# Swaps in an antibody Fv against the glycine cleavage H protein

The target was the lipoyl-binding domain of the human mitochondrial glycine cleavage system H protein. Its site lay mostly on β-strands, with adjoining loops and a helical edge.

Target sequence: IGTVGISNFAQEALGDVVYCSLPEVGTKLNKQDEFGALESVKAASELYSPLSGEVTEINEALAENPGLVNKSCYEDGWLIKMT

Starting Fv: VH: QVQLVQSGAEVKKPGASVKVSCKASGYTFTSYLLNWMRQAPGQGLEWMGWIYPPNGATKYADKFQGRVTFTLDTSISTAYMELSRLRSDDTAVYYCARQAKTQRVFDYWGQGTLVTVSS VL: DVVMTQSPLSLPVTLGQPASISCRSSQSLVGEYGNQNLHWYLQKPGQSPQLLIYKASNRFSGVPDRFSGSGSGTDFTLKISRVEAEDVGVYYCMQNIDVQRTFGQGTKLEIK

Binder residues are marked HC (heavy chain) or LC (light chain) and numbered sequentially along each chain, while unmarked residues belong to the target. All structures and binding effects were computed, and none was checked by experiment. At each step, a script made swaps in the template, meaning the best design so far.

## Step 1: alanine in place of HC Pro54, isoleucine in place of HC Thr102

HC Pro54, in CDR-H2, rested on Ala63, and HC Thr102, in CDR-H3, lay against Glu34 and Phe35. Were the binder to take on both swaps, the predicted result would be improved binding, so they entered the template.

Isoleucine kept the same partners, alanine only grazed Ala63, and HC Asn55 gained a hydrogen bond to the Val18 backbone. Removing proline may have let CDR-H2 settle differently.

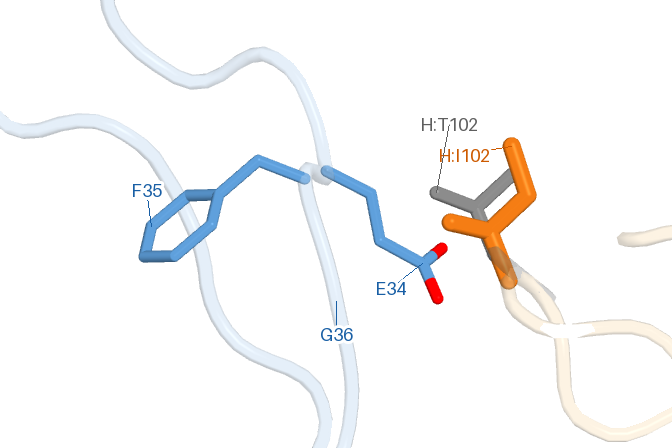
Isoleucine (orange) in place of HC Thr102 (gray), with target Glu34, Phe35 and Gly36 (blue). These views use one predicted model apiece and draw its polar contacts as dashes; the text counts only contacts that most of the models share.

## Step 2: alanine, threonine, proline and lysine in place of HC Leu33, HC Ile102, HC Gln103 and LC Asn37

HC Leu33 touched Tyr19 and Glu39, HC Ile102 touched Glu34 and Phe35, the HC Gln103 backbone bonded to Glu34, and LC Asn37 brushed Glu46. Applied to this binder, the set was predicted to be beneficial, and it was carried forward.

Lysine formed a salt bridge from CDR-L1 to Glu34, which also accepted a hydrogen bond from the restored threonine. Alanine still met Tyr19, while proline made little contact. Better pairing of the Glu34 carboxylate plausibly helped.

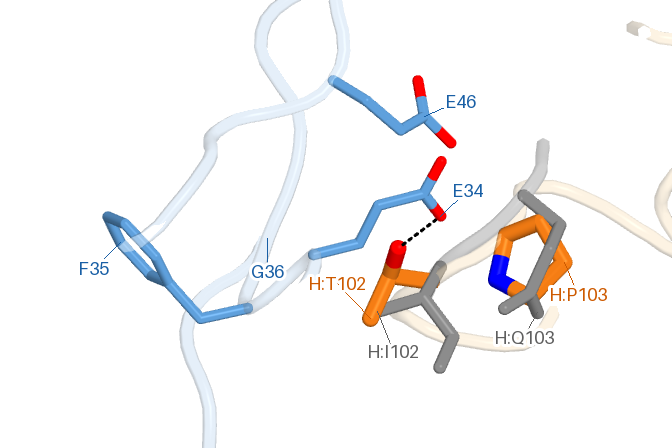
Threonine and proline in place of HC Ile102 and HC Gln103, with target Glu34, Phe35 and Glu46.

## Step 3: valine in place of LC Glu32, arginine in place of LC Lys55

LC Glu32 leaned on Tyr48, and LC Lys55, in CDR-L2, paired with Glu34. The computed guess was that these swaps weakened binding, and the template stood.

Arginine preserved the salt bridge, but valine found no lasting partner and HC Gln99 lost its hydrogen bond to Tyr19. Those losses may explain the decline.

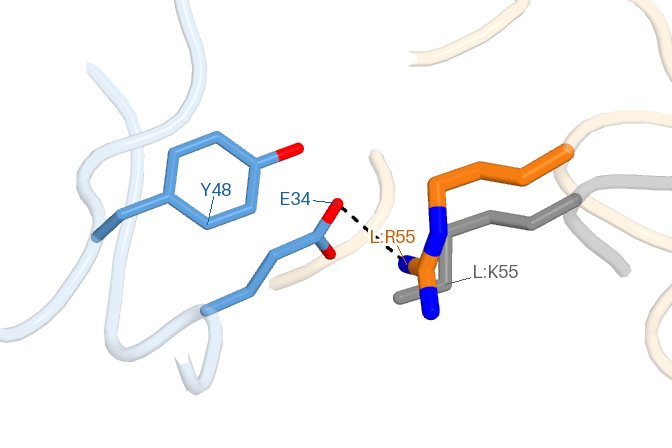
Arginine in place of LC Lys55, with target Glu34 and Tyr48.

## Step 4: leucine, isoleucine, methionine and glutamine in place of HC Ala33, HC Leu34, HC Ala100 and LC Lys37

HC Ala33 sat against Tyr19, which HC Ala100 skimmed. HC Leu34 had no stable contact, and LC Lys37 bridged to Glu34. Had the binder adopted these swaps, the expected result would have been a loss of binding, so they were dropped.

The three hydrophobic replacements reached nothing new, and glutamine bonded to Glu46. Trading a charge pair for a neutral bond possibly contributed.

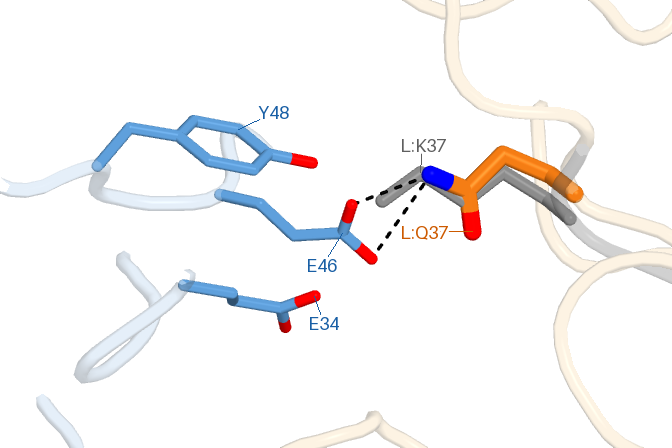
Glutamine in place of LC Lys37, with target Glu34, Glu46 and Tyr48.

## Step 5: histidine, glycine and proline in place of HC Tyr32, LC Glu32 and LC Lys37

HC Tyr32 lacked a regular partner, LC Glu32 touched Tyr48, and LC Lys37 paired with Glu34. In this binder, the combination was predicted to be roughly neutral, leaving the template unchanged.

Neither histidine nor proline engaged the target. The glycine backbone bonded to Tyr48, and LC Asp98 to the Ala44 backbone, perhaps offsetting the lost salt bridge.

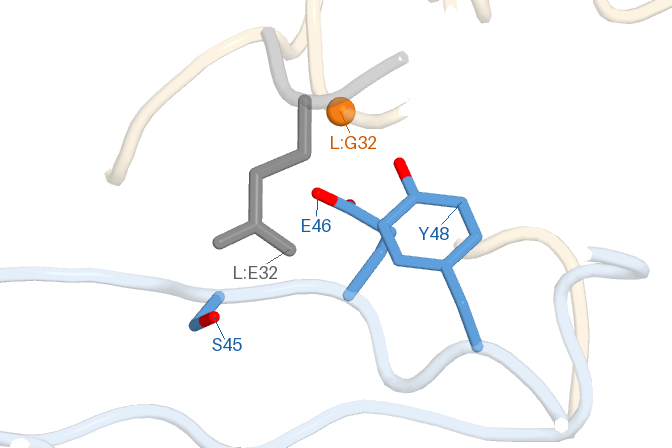
Glycine in place of LC Glu32, with target Ser45, Glu46 and Tyr48.

## Step 6: glycine, arginine, asparagine and leucine in place of HC Ala54, HC Gln99, LC Lys37 and LC Val99

HC Ala54 met Ala63, HC Gln99 bonded to Tyr19, and LC Lys37 bridged to Glu34. LC Val99, in CDR-L3, covered Glu39, Lys42 and Ala43. The prediction was that the set greatly weakened binding, and it was discarded.

Arginine paired with Glu39, but leucine shifted off that residue, HC Trp50 lost both Val18 and Glu39, and asparagine did not reach Glu34. The larger side chains may have crowded the area around Glu39.

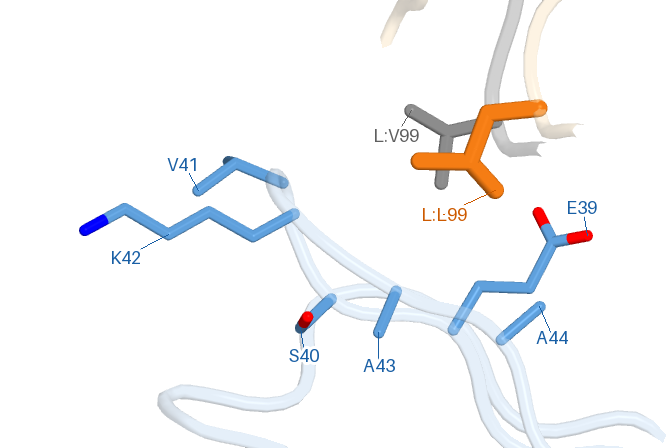
Leucine in place of LC Val99, with target Glu39, Lys42, Ala43 and Ala44.

## Step 7: tryptophan, tyrosine, histidine and asparagine in place of HC Asn55, HC Arg104, LC Lys55 and LC Val99

HC Asn55 contacted Val18 and Glu64, and LC Val99 lay over Glu39, Lys42 and Ala43. HC Arg104 bridged Glu39 and Glu46, while LC Lys55 paired with Glu34. Were the binder to take these on, the modelled result would be a large loss of binding. None was kept.

Tryptophan added Pro66, tyrosine bonded to Glu39, histidine to Glu46, and asparagine to the Val41 backbone. These contacts probably could not replace the salt bridges on so acidic a surface.

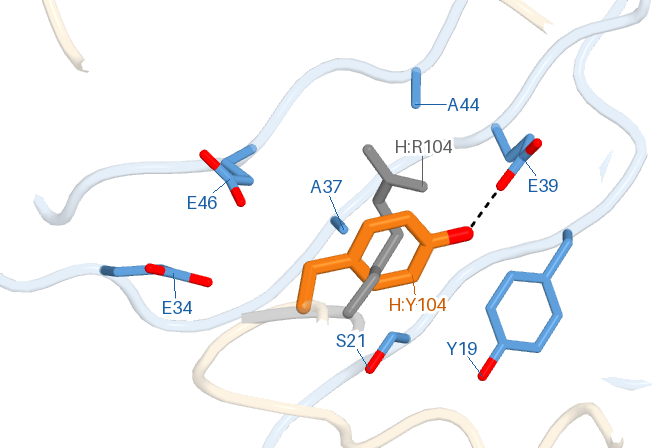
Tyrosine in place of HC Arg104, with target Tyr19, Glu34, Glu39 and Glu46.

## Step 8: tryptophan, methionine and isoleucine in place of HC Tyr52, HC Lys59 and HC Gln99

HC Tyr52 and HC Lys59 bonded to the backbones of Cys20 and Val41 respectively, and HC Gln99 to Tyr19. Applied together, the swaps were predicted to be detrimental and were left out.

Tryptophan lay on Tyr19 and bonded to the Ala63 backbone, methionine rested on Val41, and isoleucine disengaged. Losing the original polar groups likely cost more than the new packing returned.

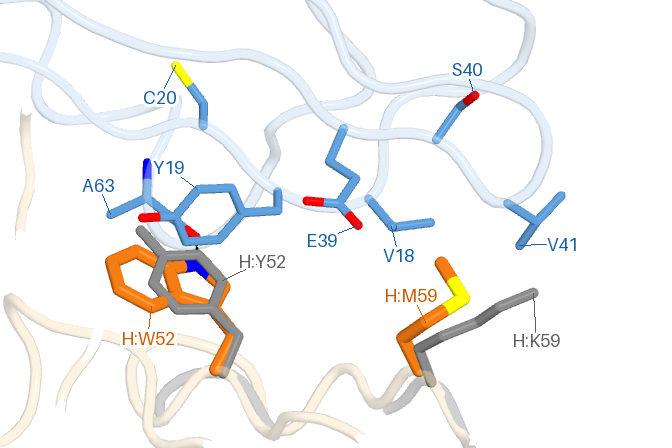
Tryptophan and methionine in place of HC Tyr52 and HC Lys59, with target Tyr19, Cys20, Val41 and Ala63.

## Step 9: proline, asparagine and isoleucine in place of HC Ala100, LC Lys37 and LC Arg101

HC Ala100 grazed Tyr19, while LC Lys37 and LC Arg101 paired with Glu34 and Glu39 respectively. The computed estimate was that binding weakened, so the template stayed.

Proline still only grazed Tyr19. Both salt bridges vanished, as did that between HC Arg104 and Glu46. HC Lys59 picked up Glu39, apparently too little compensation for the charge removed.

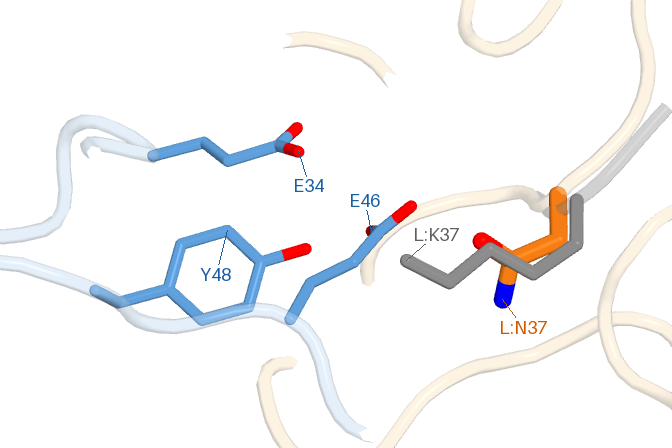
Asparagine in place of LC Lys37, with target Glu34, Glu46 and Tyr48.

## Step 10: asparagine, isoleucine and glycine in place of HC Gln99, HC Thr102 and HC Pro103

HC Gln99 bonded to Tyr19 and HC Thr102 to Glu34, while HC Pro103 brushed Glu34 and Glu46. Had the binder taken these on, the predicted result would have been weaker binding. They were set aside.

The shorter asparagine scarcely reached Tyr19, and isoleucine lacked a hydroxyl for Glu34, although the glycine backbone bonded there. Isoleucine had been part of the gain in step 1, so the lost Tyr19 bond or a looser CDR-H3 may have mattered more.

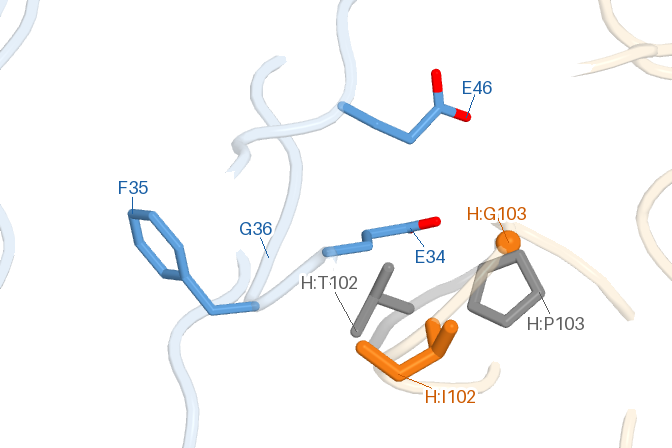
Isoleucine and glycine in place of HC Thr102 and HC Pro103, with target Glu34 and Phe35.

## Step 11: glycine, asparagine, isoleucine and glycine in place of HC Ala57, HC Gln99, HC Thr102 and HC Pro103

This repeated the previous swaps facing Tyr19 and Glu34, adding one at HC Ala57, which lightly touched Val18. Applied to the template, the set was predicted to harm binding and was not retained.

The CDR-H3 replacements behaved as before, and HC Gly57 made no lasting contact, so it seemingly offered nothing to repair the losses.

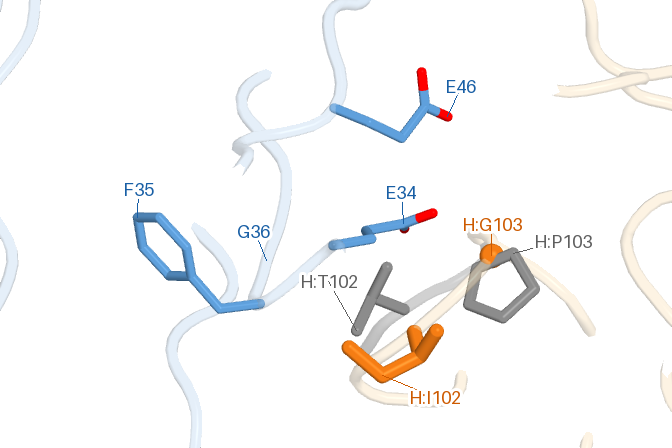
Isoleucine and glycine in place of HC Thr102 and HC Pro103, with target Glu34, Gly36 and Glu46.

## Step 12: leucine in place of HC Thr102, isoleucine in place of LC Tyr33

HC Thr102 bonded to Glu34 and lay along Phe35 and Gly36, while LC Tyr33 covered Gln32 and Tyr48. The modelled guess was that the pair weakened binding, and it was dropped.

Leucine touched Glu34 without bonding and left Phe35. Isoleucine kept Tyr48 but exchanged Gln32 for Glu34 and a backbone bond to Glu46. Surrounding a carboxylate with more hydrocarbon may have been unfavorable.

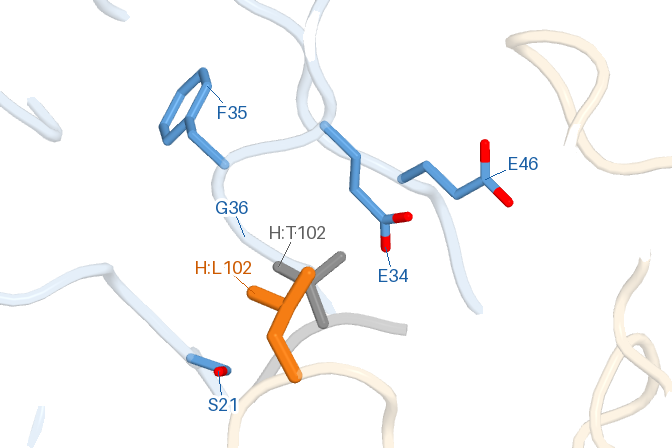
Leucine in place of HC Thr102, with target Glu34, Phe35 and Gly36.

## Step 13: asparagine, glycine and aspartate in place of HC Ala57, LC Glu32 and LC Gly34

HC Ala57 skimmed Val18, LC Glu32 leaned on Tyr48, and LC Gly34 had no consistent partner. Were the binder to adopt all three, the expected result would be improved binding. This became the template.

Asparagine took over the Val18 backbone bond from HC Asn55, the glycine backbone bonded to Tyr48, and aspartate stayed unengaged. Better hydrogen bond geometry was a possible cause, though the contacts did not settle it.

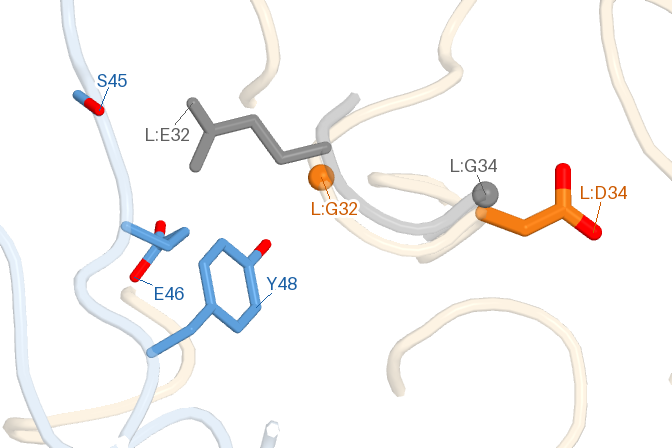
Glycine and aspartate in place of LC Glu32 and LC Gly34, with target Ser45, Glu46 and Tyr48.

## Step 14: histidine, phenylalanine, valine and histidine in place of HC Ala54, HC Lys101, HC Arg104 and LC Lys55

HC Ala54 touched Ala63. Salt bridges joined HC Lys101 to Glu24, HC Arg104 to Glu39 and Glu46, and LC Lys55 to Glu34. In this binder, the swaps were predicted to be severely detrimental and were discarded.

The complex could not be modelled reliably, so the new contacts were unknown. Stripping away so much positive charge was the likely cause.

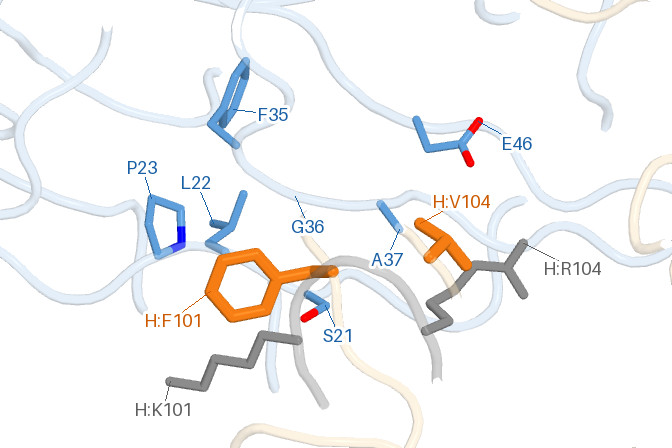
Phenylalanine and valine in place of HC Lys101 and HC Arg104, with target Ser21, Phe35, Ala37 and Glu46.

## Step 15: isoleucine, glutamate and lysine in place of HC Lys59, LC Tyr33 and LC Arg101

HC Lys59 bonded to the Val41 backbone, LC Tyr33 covered Gln32 and Tyr48, and LC Arg101 paired with Glu39. The prediction was that these swaps weakened binding, and the template held.

Each replacement kept its partners, but isoleucine could not hydrogen bond to Val41, and HC Thr102 lost its Glu34 bond. Those losses, or extra negative charge facing an acidic site, may have been responsible.

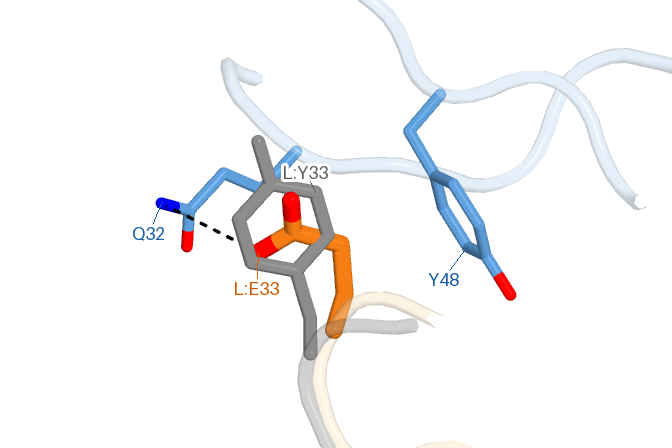
Glutamate in place of LC Tyr33, with target Gln32 and Tyr48.

## Step 16: tyrosine in place of HC Lys101, asparagine in place of HC Pro103

HC Lys101 contacted Ser21 and bridged to Glu24, while HC Pro103 grazed Glu34. Had the binder accepted both, the computed result would have been a large loss of binding. Neither was kept.

Tyrosine spread over Leu22, Pro23 and Phe35. The asparagine backbone bonded to Glu34, but HC Thr102 no longer did. The missing salt bridge and the loss of proline's rigidity could both have contributed.

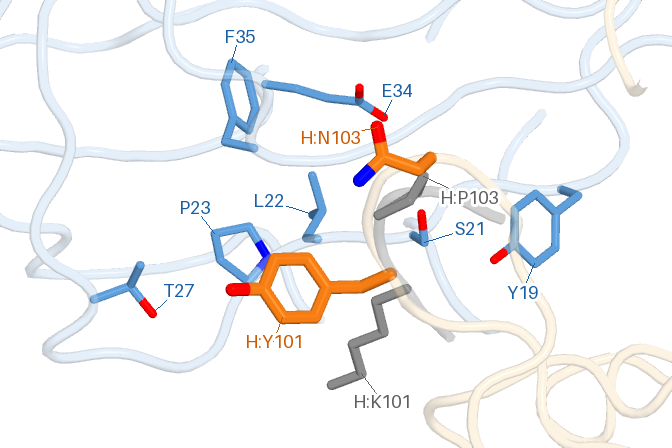
Tyrosine and asparagine in place of HC Lys101 and HC Pro103, with target Leu22, Pro23, Glu34 and Phe35.

## Step 17: arginine in place of HC Ala54, glutamate in place of LC Gly32

HC Ala54 rested on Ala63, and the LC Gly32 backbone bonded to Tyr48. Applied to this binder, the pair was predicted to be detrimental and was left out.

Arginine reached Glu64 without forming a salt bridge, and glutamate touched Tyr48 without the backbone bond. HC Gln99 also lost its Tyr19 bond. An unpaired positive charge apparently could not make up for these losses.

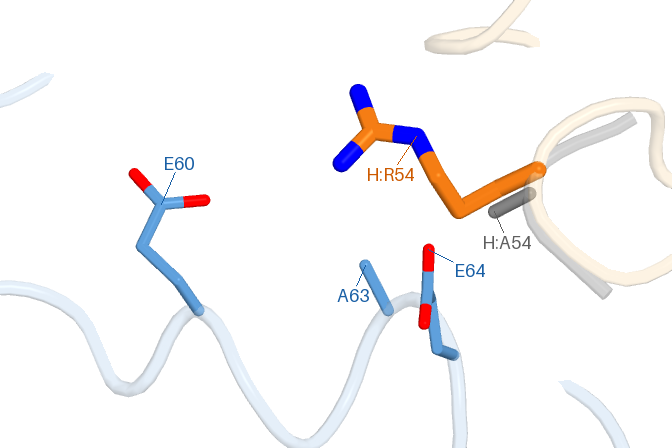
Arginine in place of HC Ala54, with target Glu60, Ala63 and Glu64.

## The swaps carried forward

The template from step 13 was the best overall, with a confidently modelled interface and far better predicted binding than the start. Its new residues were HC Ala33, HC Ala54, HC Asn57, HC Pro103, LC Gly32, LC Asp34 and LC Lys37. All arrived in groups, so none could be credited alone.

Final Fv: VH: QVQLVQSGAEVKKPGASVKVSCKASGYTFTSYALNWMRQAPGQGLEWMGWIYPANGNTKYADKFQGRVTFTLDTSISTAYMELSRLRSDDTAVYYCARQAKTPRVFDYWGQGTLVTVSS VL: DVVMTQSPLSLPVTLGQPASISCRSSQSLVGGYDNQKLHWYLQKPGQSPQLLIYKASNRFSGVPDRFSGSGSGTDFTLKISRVEAEDVGVYYCMQNIDVQRTFGQGTKLEIK

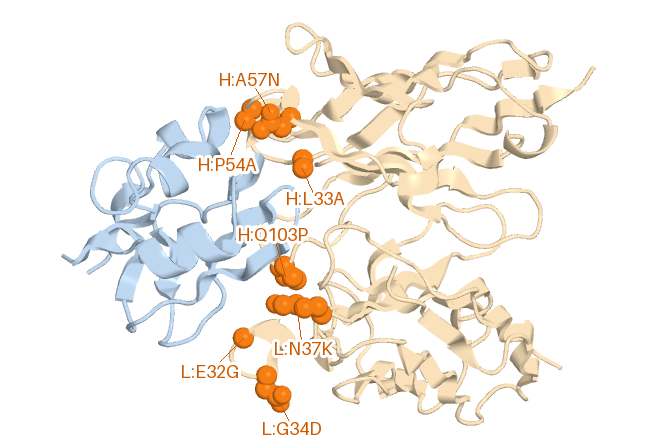
The final complex, with the target pale blue, the binder pale orange and side chains that differ from the start as orange spheres.

Above all, the predictions favored positive side chains paired with the target's glutamates: HC Arg104 with Glu39 and Glu46, HC Lys101 with Glu24, LC Arg101 with Glu39, and LC Lys55 and LC Lys37 with Glu34, although the last was dispensable in one combination. Aromatic packing came from HC Trp50 and HC Tyr52 around Tyr19, and from LC Tyr33 on Tyr48.

They also favored hydrogen bonding side chains at HC Asn57, HC Lys59, HC Gln99 and HC Thr102, and compact residues at HC Ala33, HC Ala54, HC Pro103, LC Gly32 and LC Val99. They argued against crowding Glu39, against replacing backbone-bonding groups with hydrocarbon, and most strongly against giving up the CDR-H3 salt bridges for aromatic or hydrophobic packing.